Editing a minibinder against a Flavobacteriaceae Hpt domain

A phenylalanine on a loop marked one edge of the binding site on the target, an Hpt domain-containing protein from Flavobacteriaceae. Beside it lay a hydrophobic patch with polar borders, which a 70-residue minibinder covered with its second and third helices.

Target sequence: MVKNDCFSSEIVDLSFLNEHLSFDMEQYSQMISLFLDQSKEKMVELKENVENEDFPAIKATAHFLKSSFTIMGLKSNYLLVEMETESLNGKDIEKINDLFDRVEDNYSKSIDEYKKILAAI

Starting binder: NEQLEKVRALYDYVSERIEDRTYKRIVEKFGEYLDKIEAQEGEELTELEEAFLDFAYGTLKILKKEVEAQ

All structures and binding outcomes here were predicted by computer, and none was measured. Each trial edited the current lead, initially the starting binder, and position numbers refer to the binder.

Trial 1 changed E to A at position 2, D to G at position 12, A to S at position 51 and I to V at position 62. Only the last two had met the target, A51 at S67, T70 and I71, and I62 at Q38. The set was computed to be favorable and became the current lead. Serine kept the same neighbors and valine only grazed target L34 and Q38, leaving the gain unexplained.

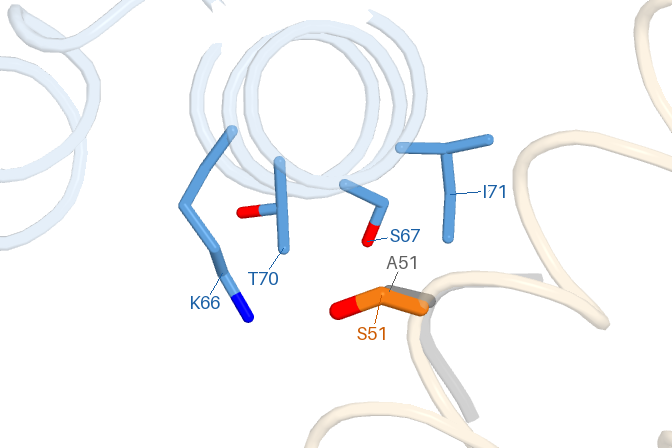
A to S at position 51 beside target K66, S67, T70 and I71, with old side chains gray, new ones orange and target residues blue. Each close-up shows one of several predicted models, with close polar atoms joined by dashes; the discussion ignores those that don't recur across predictions.

Trial 2 paired I to L at position 37, off the interface, with S to D at position 51, against target S67, T70 and I71. The pair was predicted to be tolerated without gain and was not kept. Aspartate formed a salt bridge with target K66 and a hydrogen bond with S67, but binder D54 lost its bonds, perhaps cancelling the benefit.

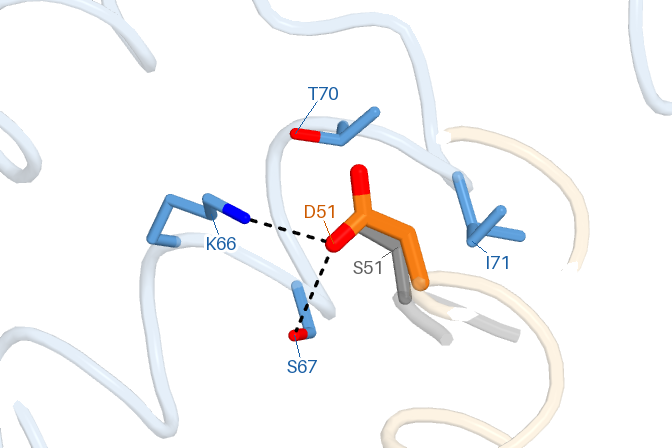
S to D at position 51, near target K66 and S67.

Trial 3 changed Y to F at position 23, I to F at 26, K to M at 29 and S to L at 51. The first three had collectively covered target F23, Q27, Q30, M31 and L34, while serine lay by T70. The edits were predicted to destabilize the complex severely. No reliable binding arrangement emerged, so the cause remained unclear.

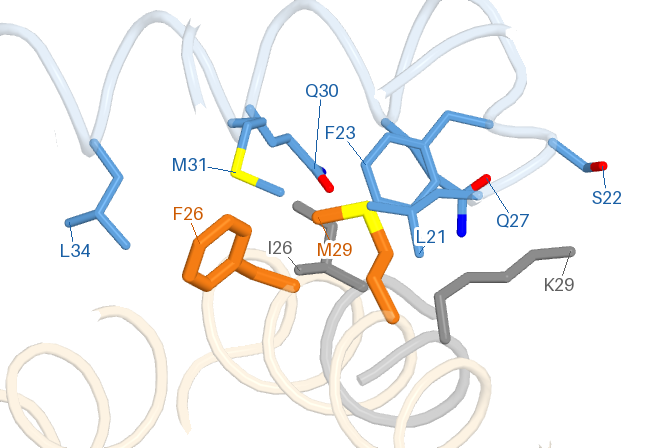
I to F at position 26 and K to M at 29, near target F23, Q27 and M31.

Trial 4 combined T to N at position 22, which had hydrogen-bonded to target E26, with S to H at position 51, beside target S67. The result was computed to be neutral, and the current lead stayed. Asparagine touched only target Q30, while histidine bonded to S67 and reached K66, possibly an even trade.

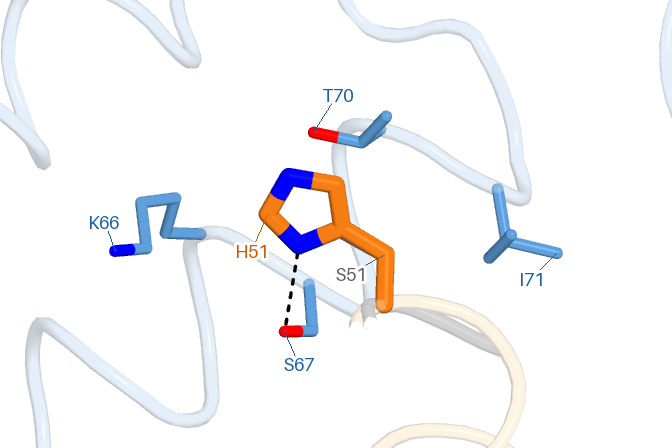
S to H at position 51, near target K66 and S67.

Trial 5 changed F to K at position 30 and S to V at 51. The ring had rested against target L21 and M31, the serine against S67, T70 and I71. This was predicted to be highly damaging, and the binder could not be placed reliably. Putting a charge against hydrophobic side chains was a plausible cause.

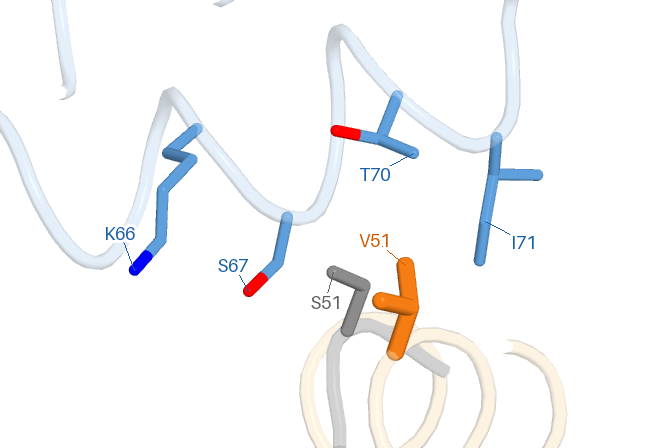
S to V at position 51, near target S67, T70 and I71.

Trial 6 made two edits outside the interface, Q to K at position 3 and G to D at 12, plus T to V at 22 and Y to G at 23. Threonine had bonded to target E26, and tyrosine had met Q30 and L34. The combination was computed to be unfavorable. Valine could not hydrogen-bond to target E26, and glycine offered only a backbone bond to Q30; either loss may have mattered.

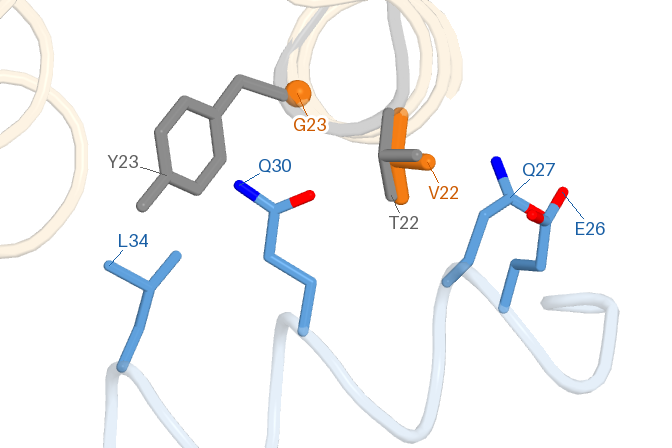
T to V at position 22 and Y to G at 23, near target E26, Q30 and L34.

Trial 7 changed I to N at position 26, Y to L at 33, S to T at 51 and G to V at 58. Their target partners had included M31, F16, S67 and Q38, respectively. Strong destabilization of the complex was predicted. Asparagine bonded to target Q27 and Q30, leucine lost F16 and H20, and valine met F64. The new hydrogen bonds apparently could not make up for lost hydrophobic cover.

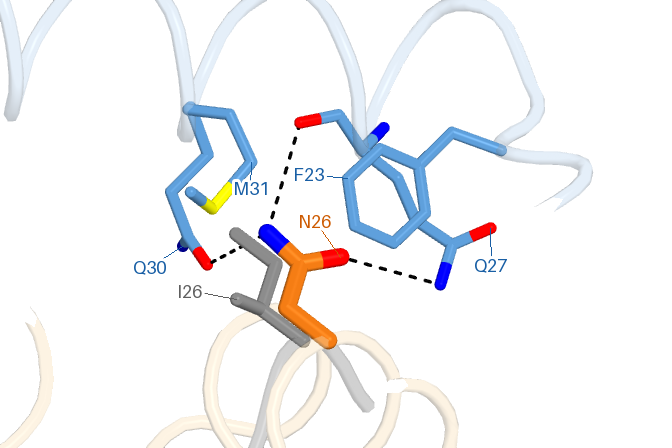
I to N at position 26, near target F23, Q27, Q30 and M31.

Trial 8 changed F to E at position 30 and F to L at 52, rings that had shared target L21 and touched M31 and F16, respectively. The pair was computed to be very unfavorable. No dependable complex was modelled, possibly because burying a carboxylate in an oily patch is costly.

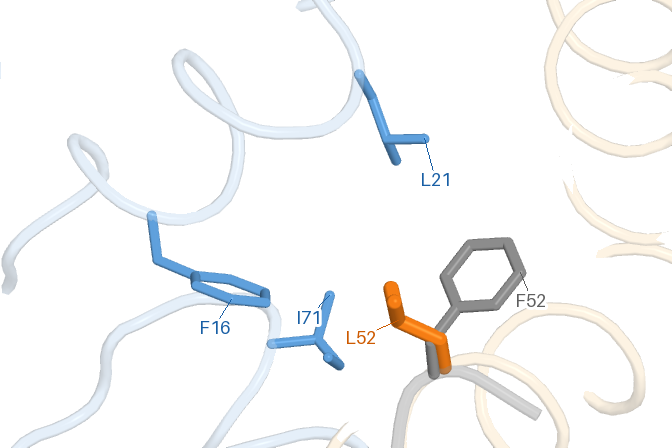
F to L at position 52, near target F16, L21 and I71.

Trial 9 joined S to D at position 51, beside target S67, with G to S at 58, whose backbone had bonded to target Q38. Predicted to be tolerated but no better, the edits were dropped. Binder D51 and E47 formed salt bridges with target K66, and serine met target F64. Lost bonds to target H63 and Q38 may have offset these gains.

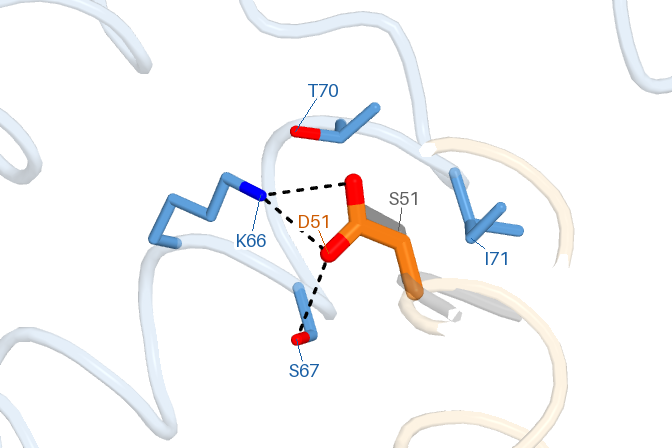
S to D at position 51, with target K66, S67, T70 and I71.

Trial 10 changed R to Q at position 25 and F to V at 52. Arginine had formed salt bridges with target D24 and E26, and phenylalanine had covered F16 and L21. The edits were predicted to be severely damaging. Glutamine held only target Q27, and valine only I71. Binder Y33 also lost target F16, suggesting a loosened aromatic cluster.

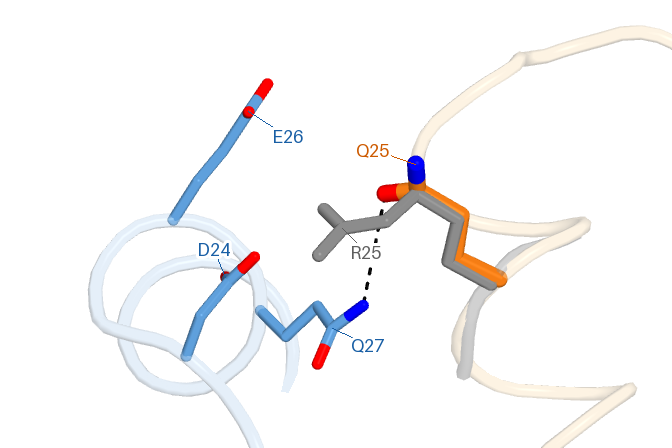
R to Q at position 25, near target D24, E26 and Q27.

Trial 11 changed R to E at position 25, I to Y at 26, Y to F at 33 and F to G at 55. The first three had touched target residues including D24, Q27 and H20, while the last had nestled among M31, S68, I71 and M72. This was computed to be strongly unfavorable. No trustworthy arrangement resulted; an emptied pocket and repulsion between acids were both plausible reasons.

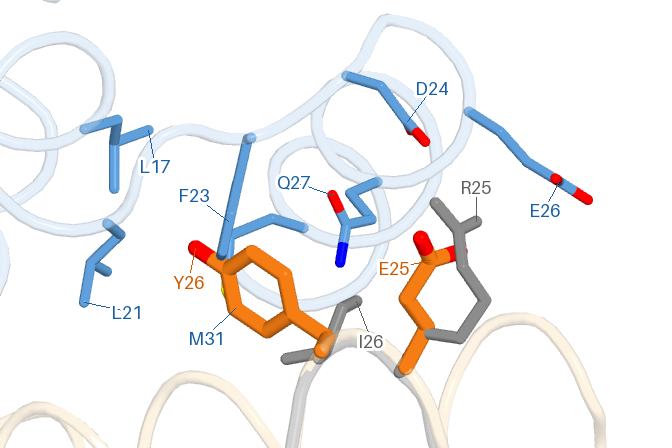
I to Y at position 26 and R to E at 25, overlaid on the earlier design's pose near target F23, D24 and E26.

Trial 12 changed Y to L at position 23, which had contacted target Q30 and L34, and I to L at 37, which had no steady partner. The pair was predicted to stabilize the complex and entered the current lead. Binder L23 leaned on target Q30 without a hydrogen bond, and binder L37 stayed off the interface. The contacts did not explain the gain.

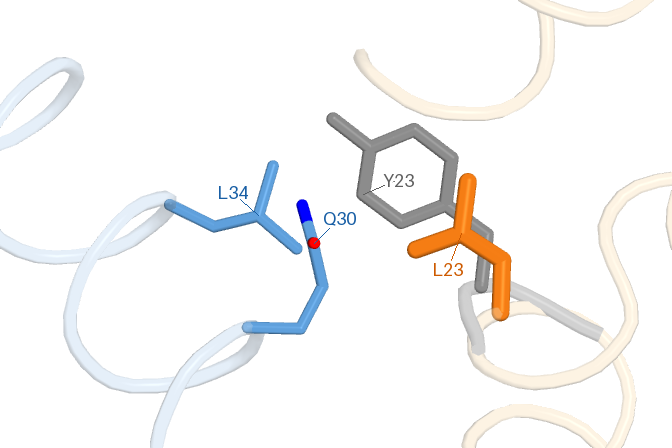
Y to L at position 23, near target Q30 and L34.

Trial 13 changed T to E at position 22, F to Y at 52 and D to S at 54. On the target, threonine had bonded to E26, phenylalanine had touched F16 and L21, and aspartate had bonded to H63 and S67. The set was predicted to destabilize the complex greatly. Glutamate sat near the like charge of target E26, tyrosine left F16 for I71, and serine lost the hydrogen bonds. Each could have contributed.

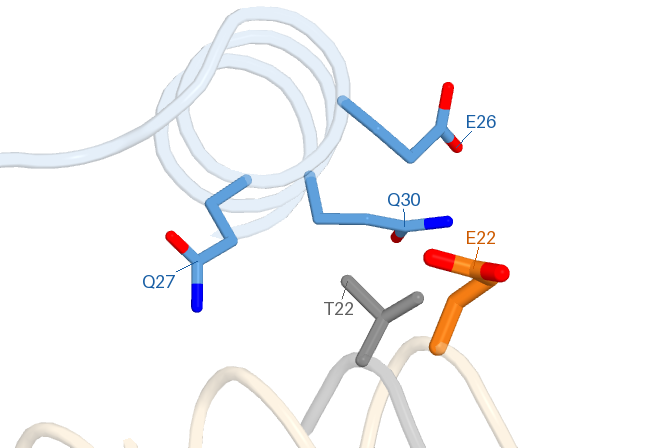
T to E at position 22, near target E26, Q27 and Q30.

Trial 14 changed K to Y at position 29 and G to I at 58. Lysine had lain along target L21 and F23 and bonded to the S22 backbone, while glycine had bonded to Q38. The outcome was computed to be highly unfavorable. Tyrosine still touched target L21 and F23, and isoleucine met Q38 and F64, but the hydrogen bonds vanished. Added bulk may also have shifted the binder.

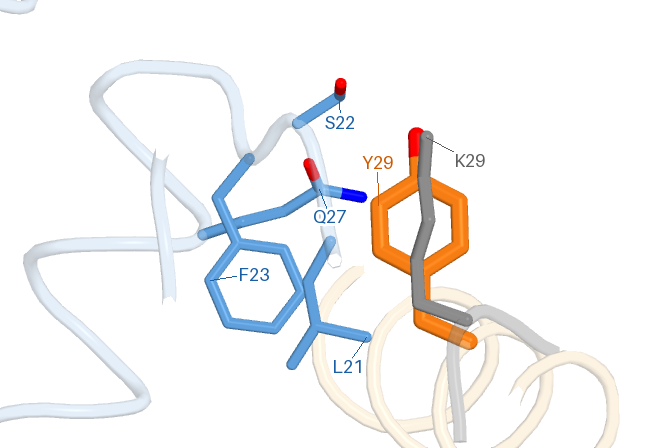
K to Y at position 29, near target L21, S22 and F23.

Trial 15 changed I to Q at position 26, S to N at 51 and G to Y at 58, whose target partners had included F23, I71 and Q38, respectively. These edits were predicted to be very damaging. All those contacts disappeared, although glutamine bonded to the target Q27 backbone and tyrosine reached F64. Polarity at position 26 or bulk at 58 may have been responsible.

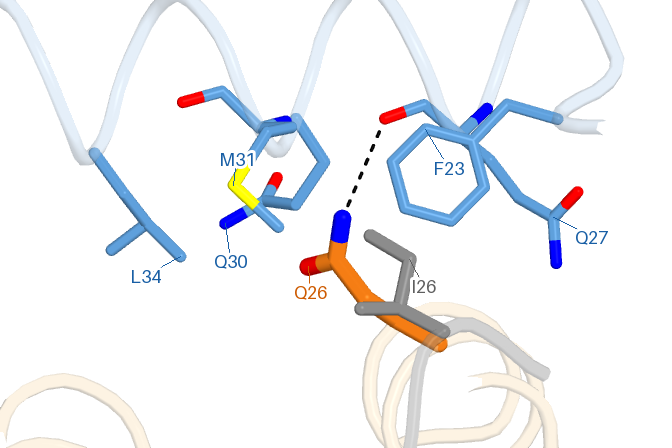
I to Q at position 26, near target F23, Q27 and M31.

Trial 16 changed R to Q at position 25, S to M at 51, F to Y at 52 and L to A at 63. The old residues had met target D24, S67, F16 and, faintly, L34, among others. A large destabilization was predicted. Glutamine lost the salt bridge, methionine reached target K66, and tyrosine added I71. Binder F30 and Y33 both lost contacts, hinting that the extra hydroxyl disturbed neighboring rings.

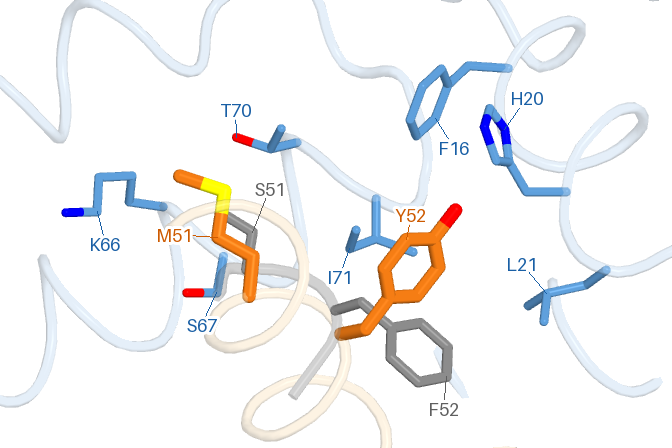
S to M at position 51 and F to Y at 52, near target F16, L21, K66 and I71.

Trial 17 changed R to S at position 25, Y to H at 33, D to S at 54 and V to Y at 62. On the target, arginine had paired with D24, tyrosine had touched F16 and H20, aspartate had bonded to H63 and S67, and valine had brushed L34 and Q38. The set was computed to be unfavorable. Histidine kept its neighbors and the new tyrosine met target L34, so lost polar bonds at positions 25 and 54 were a possible cause.

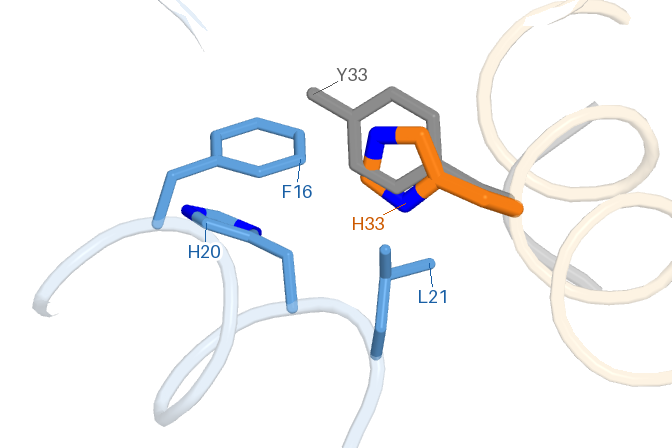
Y to H at position 33, near target F16, H20 and L21.

Trial 18 changed E to R at position 32, G to S at 58 and L to F at 63. Glutamate had lacked a steady partner, glycine had bonded to target Q38, and leucine had grazed L34. The edits were predicted to be advantageous and were kept. Serine met target F64, phenylalanine skimmed M31 and L34, and the new arginine stayed free. Binder K29 took over target Q27 as binder R25 disengaged. No single edit could be credited.

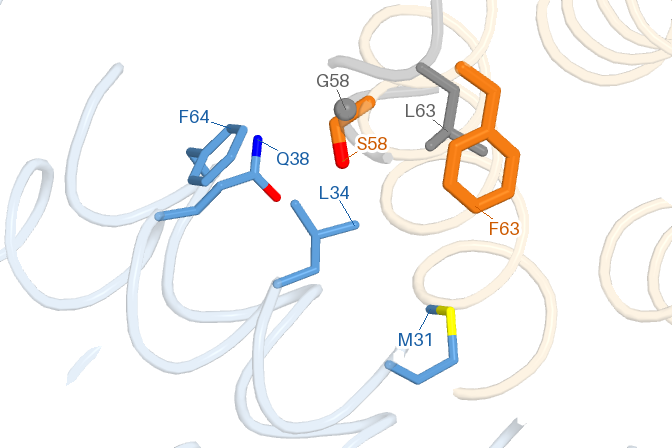
G to S at position 58 and L to F at 63, near target M31, L34, Q38 and F64.

The best design carried the edits of trials 1, 12 and 18 and was computed to be far more favorable than the start.

Final binder: NAQLEKVRALYGYVSERIEDRTLKRIVEKFGRYLDKLEAQEGEELTELEESFLDFAYSTLKVFKKEVEAQ

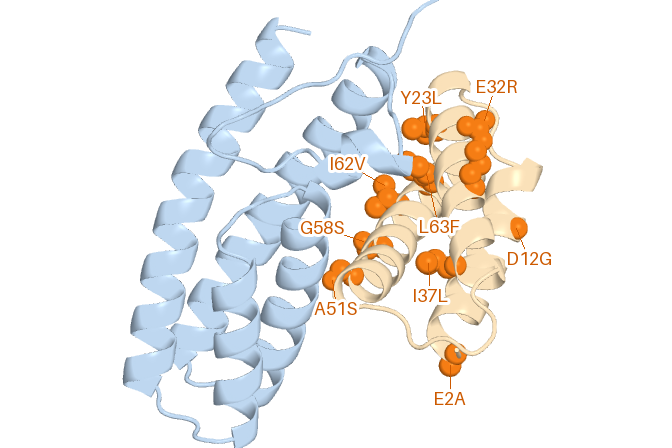
The final complex, with the target pale blue, the binder pale orange and side chains that differ from the start as orange spheres.

Because edits always came in groups, preferences at single positions remained inferences. The predictions favored a hydrophobic binder core: F30, Y33, L48 and F52 over target F16, H20 and L21; F55 among target M31, I71 and M72; and I26 between target F23 and M31. Around it they favored hydrogen bonds from binder T22 to target E26, binder K29 to target S22 and Q27, and binder D54 to target H63 and S67. Leucine suited position 23, glycine or serine suited 58, and 51 accepted serine, aspartate or histidine. They disfavored designs with a charge at 30, an acid at 22, a polar or aromatic residue at 26, bulk at 58, or a replacement for the phenylalanine at 52 or 55.